# Side-chain replacements in a minibinder for a DUF3791 protein

The target is a bacterial DUF3791 domain-containing protein.

Target sequence: MKCWSEEQKALTRTIIRNVDIVAFSFSLTGINKGCTLDHLDGRFGYIKLEDALSDCFRVYEYEHDSLQATYETLELLIEDGWKVST

Starting binder: HSEREIFRIYFEKYYKEYKELFEKYGVTDKEELFDRVYDFMLNQGIPVANEENVRLMLRYFLKKAAQ

Computed backbone of the complex, before any changes:
């Protein structure tokens, strides 16, 4: 099974851990739902600004807003195959 | 009411909730914080006269102050 590169994993850590306002600010303008995520299996999701601010690692399905997964840590989210969208 | 006046209403509401935490992290000047958050939101294109936006932005600034 493929995995994301170490560079892509590092970017994901930086954006989510530091709550990069560019990645999250469009949810405050109503344009996006949060920081979008791509999964190795082709799923598309997002993490909400409020959850990232609370170190809550919940991934929602983008089109229907259903909860797809919850992770105890950011590293588990990344290990399961998620990365921030490019 | 102007957008700044509406922002102040929401800012005051949520600042009251987080005041002790801000002070713990060295943010003790309420009006300086007000200006910083207001200007940041304008610079980012974030609507300032929106209660949820103000609440989340104060939480954002609190997280940054704690780092």
């Amino acid at each position: 099974m493929k995995c994301w590169s170490e560079e892509q994993k590092a970017l994901t850590r930086t954006i989510i851990r530091n709550v990069d306002i560019v990645a999250f600010s469009f949810s405050l303008t109503g344009i996006n739902k949060g920081c979008t995520l791509d999964h190795l299996d082709g799923r598309f999701g997002y993490i909400k600004l409020e959850d990232a601010l609370s170190d809550c690692f919940r991934v929602y399905e983008y089109e229907h807003d259903s909860l797809q997964a919850t992770y105890e840590t950011l590293e588990l989210l990344i290990e399961d195959g998620w990365k921030v969208s490019t | 009411h102007s957008e700044r006046e509406i922002f102040r209403i929401y800012f005051e509401k949520y600042y009251k909730e987080y005041k002790e935490l801000f002070e713990k992290y060295g943010v003790t000047d309420k009006e300086e914080l007000f200006d910083r958050v207001y200007d940041f939101m304008l610079n980012q294109g974030i609507p300032v006269a929106n209660e949820e936006n103000v609440r989340l932005m104060l939480r954002y600034f609190l997280k940054k102050a704690a780092q």

All structures and outcomes here are computed predictions, untested by experiment.

## I46F and P47Y

Q: What happens when I46F and P47Y put aromatic rings in a binder loop?

A: The pair is predicted to diminish binding sharply. In the starting design, I46 rests against the target's S25 and L28, and P47 against its T29. The mutant has no reliably modelled position on the target. Added bulk or the loss of proline's rigidity could be responsible.

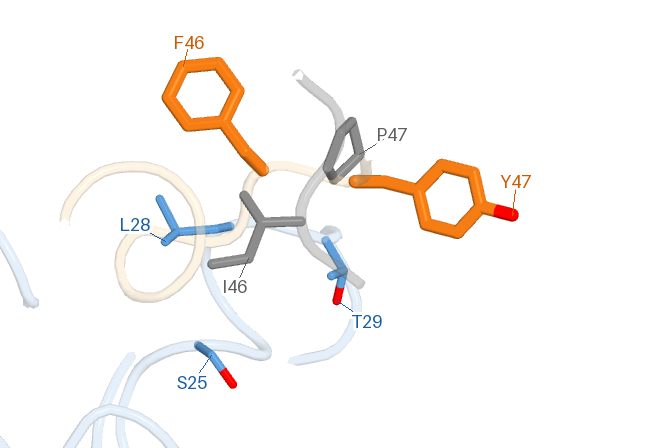
I46F and P47Y overlaid on the earlier pose, with old side chains gray, new ones orange, and target S25, L28 and T29 blue. Only one of the repeated predictions is pictured each time, with dashes for its possible hydrogen bonds; the discussion ignores those that don't recur across predictions.

## Q44R and R59Q

Q: How does the starting design respond to Q44R in helix 2 and R59Q in helix 3?

A: These replacements are predicted to be very harmful. Binder Q44 only grazes target I21, whereas R59 forms a salt bridge with target E50, lies against L53 and hydrogen-bonds to S54. Losing those interactions may matter, but no dependable complex emerges to show which replacement is at fault.

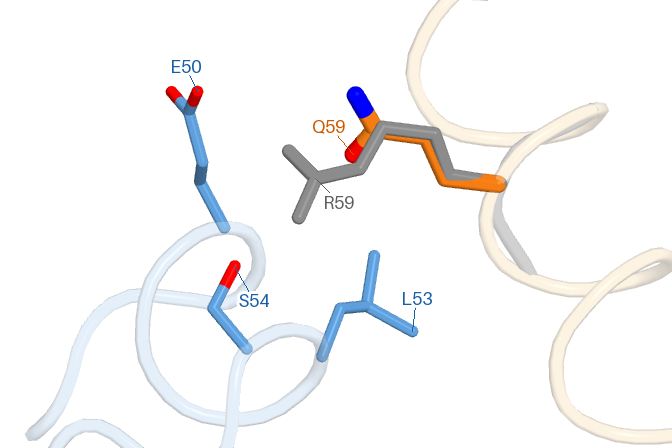
R59Q superimposed on the earlier pose, beside target E50, L53 and S54.

## F40L and R59M

Q: What about F40L in helix 2 together with R59M?

A: This mutant is predicted to boost binding and becomes the running best. Binder M59 keeps arginine's contact with target L53 but gives up the polar links to E50 and S54. The binder's L40 only brushes target I21, where F40 sits snugly, and its P47 loses touch with target T29.

Methionine's flexible, nonpolar chain plausibly suits a leucine neighbour, but these mostly lost contacts do not explain the gain.

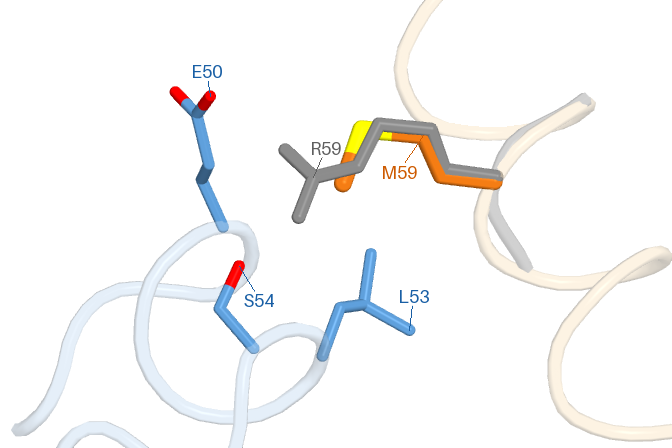
R59M with target E50, L53 and S54.

## Q44H

Q: With F40L and R59M carried forward, what does Q44H do?

A: It is predicted to be helpful and joins the running best. At this position in binder helix 2, glutamine now lies against target I21, and histidine does the same. The flat, less flexible ring may fit that nonpolar side chain better.

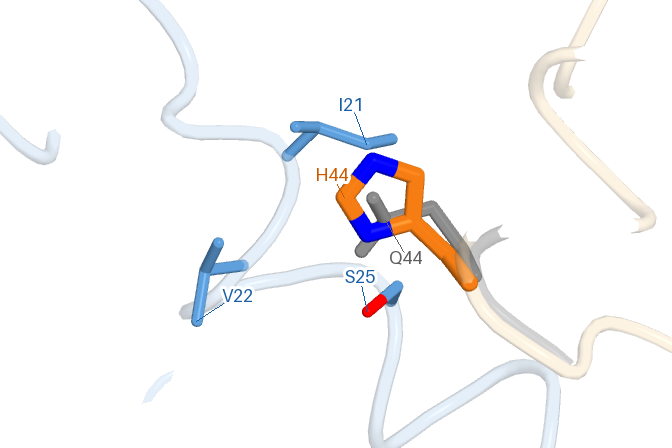
Q44H near target I21, V22 and S25.

## K13E and I46W

Q: How do K13E in helix 1 and I46W in the loop affect the running best?

A: Together they are predicted to boost binding, and both are kept. Binder I46 touches target S25 and L28, whereas W46 touches S25 and L49 and also hydrogen-bonds to S25. Binder L40 settles against target I21, while binder N53 and M57 let go of target L28, which costs N53 a hydrogen bond to its backbone.

Tryptophan offers both a broad nonpolar face and a hydrogen-bond donor, which may suit this mixed patch. Binder position 13 has no lasting target contact before or after, but neither replacement is tested alone.

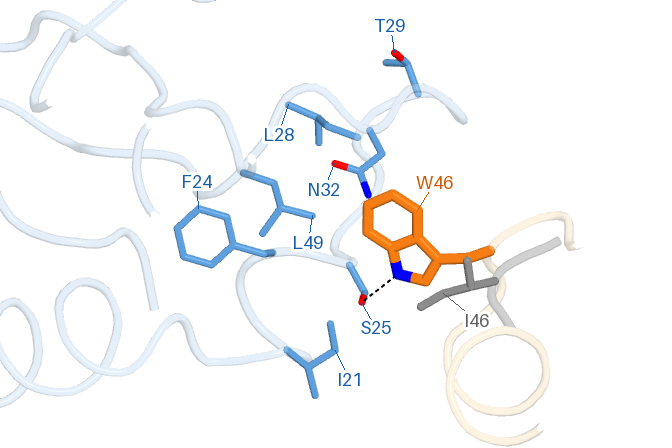
I46W among target I21, F24, S25, L28 and L49.

## E20G and K63V

Q: What follows from E20G in helix 1 and K63V in helix 3?

A: Binding is predicted to diminish greatly. Binder K63 lies along target V19 and L53 and forms a salt bridge with D55, while valine retains only L53. Binder W46 gains contact with target L28 but loses its hydrogen bond to S25. The missing charge may contribute, and glycine, though off the interface, could loosen helix 1.

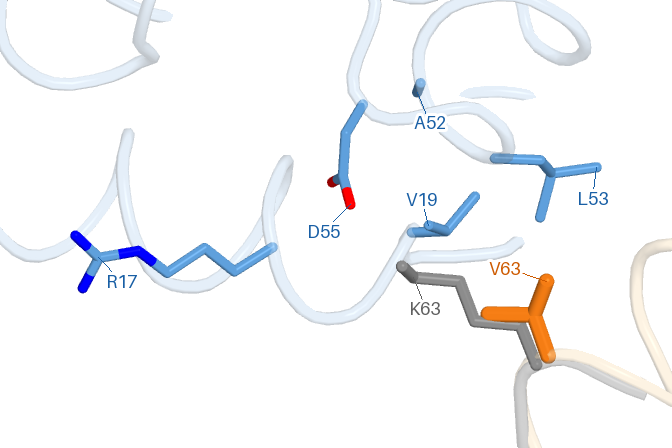
K63V with target V19, L53 and D55.

## R55A and M59L

Q: How does helix 3 fare with R55A and M59L?

A: The combination is predicted to be harmful. Alanine removes the salt bridge from binder R55 to target E50, and binder L56 loses contact with target L49. Leucine at 59 still meets target L53. The lost charge pair is a plausible cause, although leucine's branched shape could also matter.

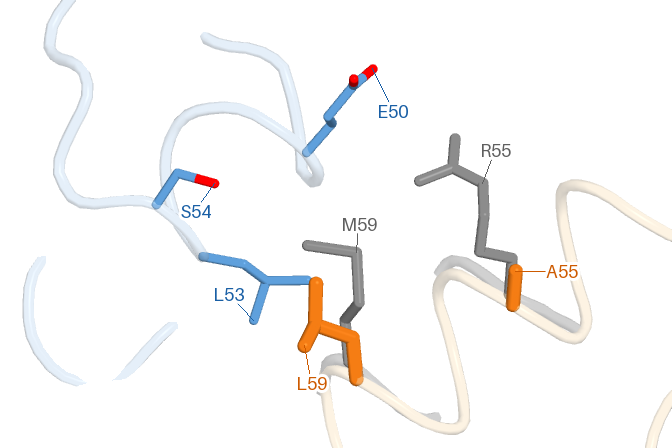
R55A and M59L beside target E50, L53 and S54.

## K30R

Q: Does K30R in helix 2 alter binding?

A: It is predicted to be harmless but brings no clear gain, so it is not kept. Neither side chain steadily touches the target, and the positive charge is preserved.

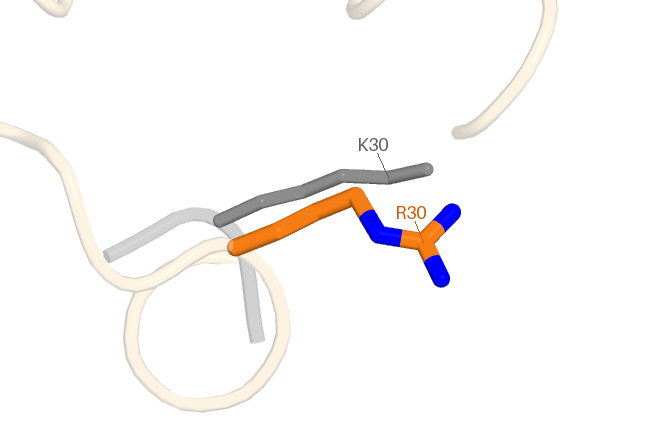
K30R, with no target residue close enough to draw.

## N50S and A66S

Q: What is the effect of N50S in the loop and A66S in helix 3?

A: This pair is predicted to be very harmful. Neither position has a steady target contact before or after, yet the interface shifts. Binder L40 and H44 leave target I21, and binder W46 loses its hydrogen bond to target S25 while picking up I21 and L28. Binder N53 regains its hydrogen bond to the backbone of target L28. The effect seems indirect, perhaps through loop shape or helix stability.

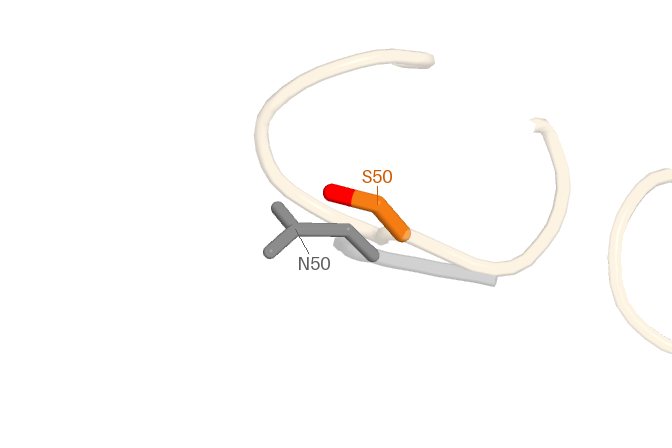
N50S, with no target residue near enough to show.

## W46Y and K63Q

Q: What do W46Y in the loop and K63Q in helix 3 do together?

A: They are predicted to diminish binding severely, and the mutant's placement is uncertain. In the running best, W46 engages target S25 and L49, and K63 pairs with target D55. Tyrosine holds its donor group at a different angle and glutamine has no charge, so either could undermine the fit.

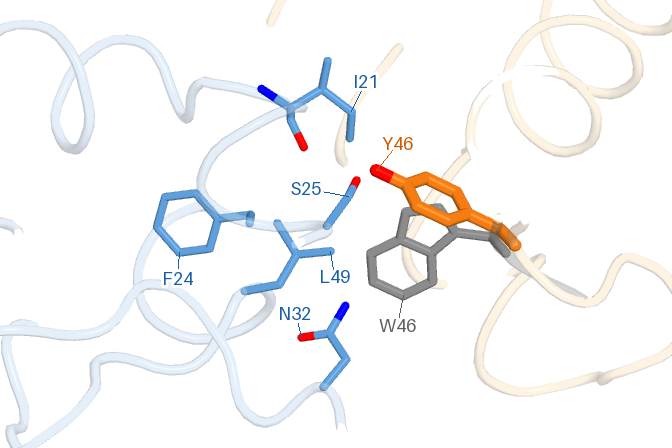
W46Y overlaid on the earlier pose, near target I21, F24, S25 and L49.

## K63D

Q: What does K63D do on its own?

A: This single replacement is predicted to be highly harmful, leaving no trustworthy bound arrangement. Aspartate would put a negative charge near target D55, and it lacks the long carbon chain that lysine lays across target V19 and L53. A need for both length and positive charge would also fit the mutants containing K63V and K63Q.

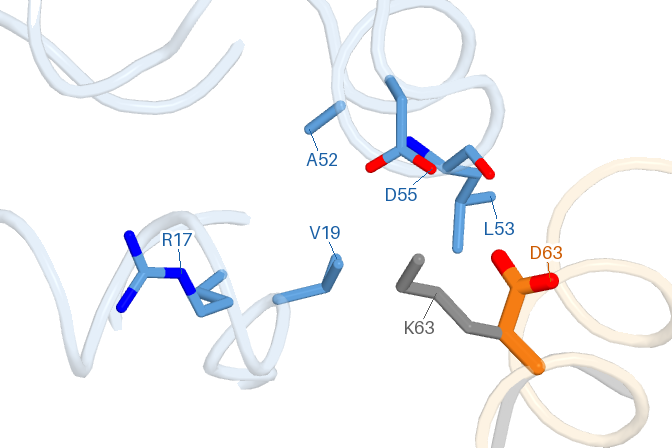
K63D placed on the earlier pose, with target V19, L53 and D55.

## L56K and M57V

Q: How does the running best take L56K and M57V in helix 3?

A: Predicted binding diminishes steeply. Binder L56 normally nestles against target L49 and E50, and binder M57 against target I21, but the mutant cannot be placed with any certainty. Lysine may bring charge into a partly nonpolar site, and valine may be too short or too unfavorable in a helix.

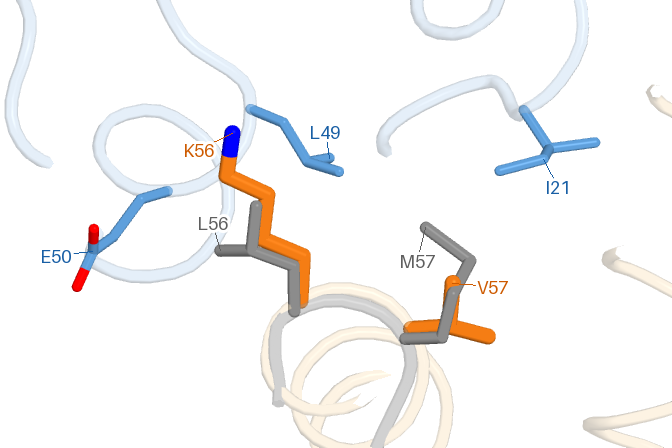
L56K and M57V superimposed on the earlier pose, beside target I21, L49 and E50.

## H44V and M57I

Q: What comes of H44V in helix 2 with M57I in helix 3?

A: The mutant is predicted to bind far more weakly. Unlike H44, binder V44 only skims target I21 and S25, although binder I57 still reaches I21. The binder's L40 and W46 also stop pressing on target I21 and S25, respectively. Both new side chains are nonpolar and branch near the backbone, which suggests that shape matters here as well as hydrophobicity.

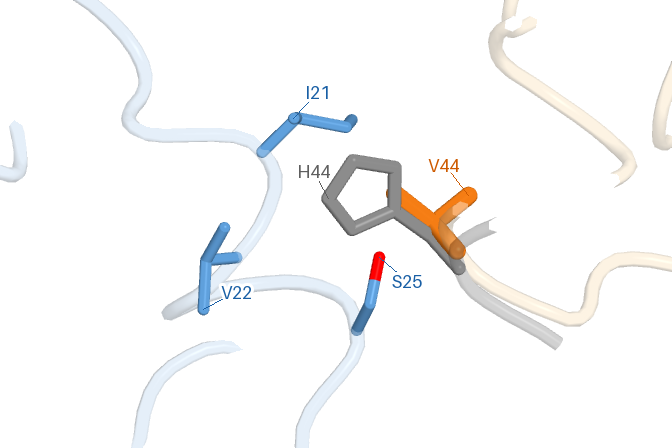
H44V with target I21, V22 and S25.

## H1Q

Q: What changes with H1Q at the binder's N-terminus?

A: The replacement is predicted to be neutral, and the running best stands. Neither histidine nor glutamine makes a lasting contact with the target from here.

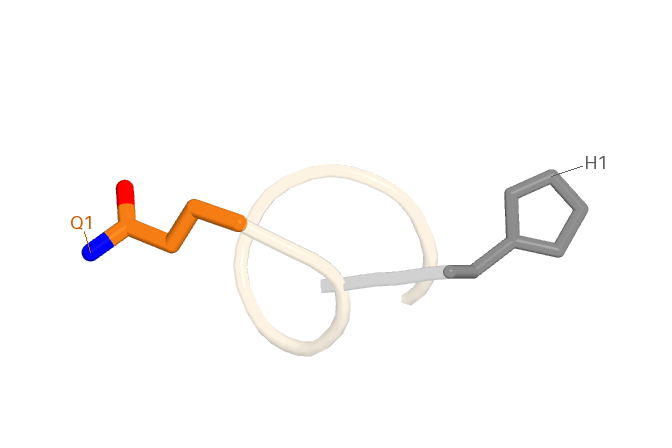
H1Q, with the old binder overlaid on the new pose and no target residue close enough to draw.

## M59I and K64A

Q: How do M59I and K64A in helix 3 play out?

A: They are predicted to be strongly harmful, and no convincing complex is found. In the running best, M59 contacts target L53, and K64 hydrogen-bonds to the backbone of target N18. Alanine's side chain cannot make that bond, and isoleucine may fit less readily than methionine, but their effects cannot be separated.

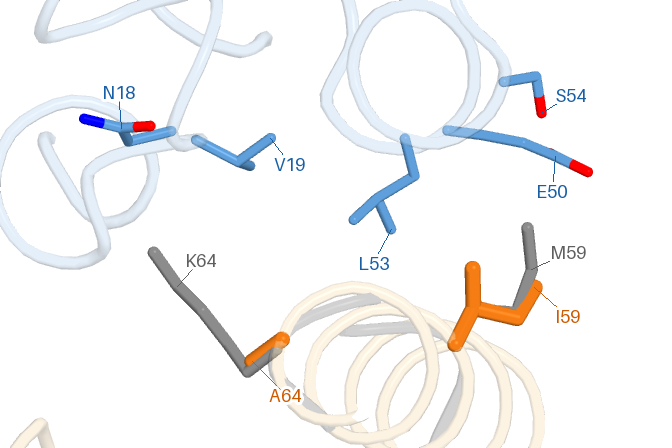
M59I and K64A set on the earlier pose, near target N18, V19 and L53.

## M57E and Y60F

Q: What results from M57E and Y60F in helix 3?

A: The pair is predicted to diminish binding greatly, with the mutant's position unresolved. Binder M57 touches target I21, while binder Y60 spans target V19, I21 and L53. Burying glutamate beside isoleucine is probably costly, though the loss of tyrosine's hydroxyl may also contribute.

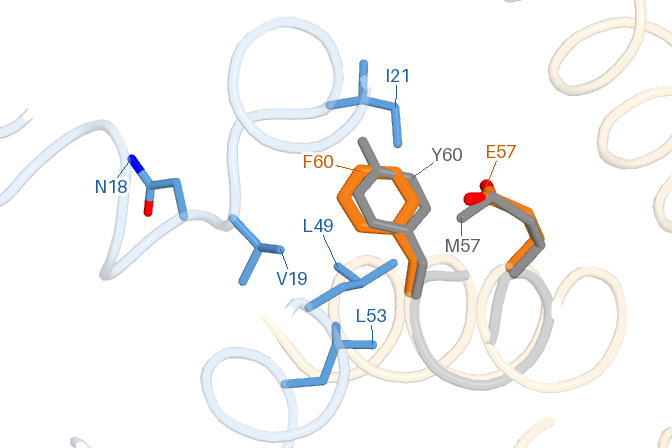
M57E and Y60F overlaid on the earlier pose, with target V19, I21 and L53.

## The design with K13E, F40L, Q44H, I46W and R59M

The overall best carries these five replacements and is predicted to bind far better than the starting design.

Final binder: HSEREIFRIYFEEYYKEYKELFEKYGVTDKEELFDRVYDLMLNHGWPVANEENVRLMLMYFLKKAAQ

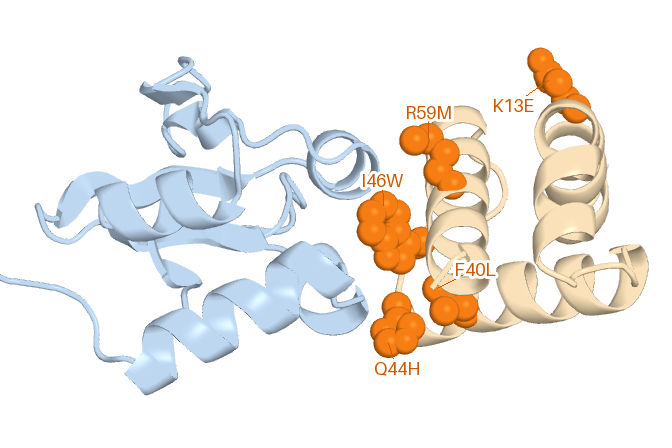
The whole final complex, with the target pale blue, the binder pale orange, and side chains that differ from the start as orange spheres.

## What this target wants from a binder

The predictions favor well-fitted, largely nonpolar cover for target I21 and L53. Binder L40, H44, M57 and Y60 gather around the former, and binder M59, Y60 and K63 around the latter. Histidine at binder position 44 is the only gain traced to a single replacement. In the binder loop, tryptophan at 46 appears to suit target S25 and L49, with binder L56 also covering L49. Mutants with phenylalanine or tyrosine at 46 fare much worse, though each carries a second replacement.

Long, positive side chains on helix 3 supply polar links: binder R55 to target E50, binder K63 to target D55, and binder K64 to the backbone of target N18. The evidence is clearest for K63, while the salt bridge from binder position 59 appears dispensable.

The predictions argue against a negative charge at binder position 63. More tentatively, since the replacements come in pairs, they disfavor charges at 56 and 57, valine or isoleucine at 44, 57 and 59, and trimming 55 or 64 to alanine. They also favor caution with glycine or serine in the binder's helices and interface loop, even at positions that make no steady contact with the target.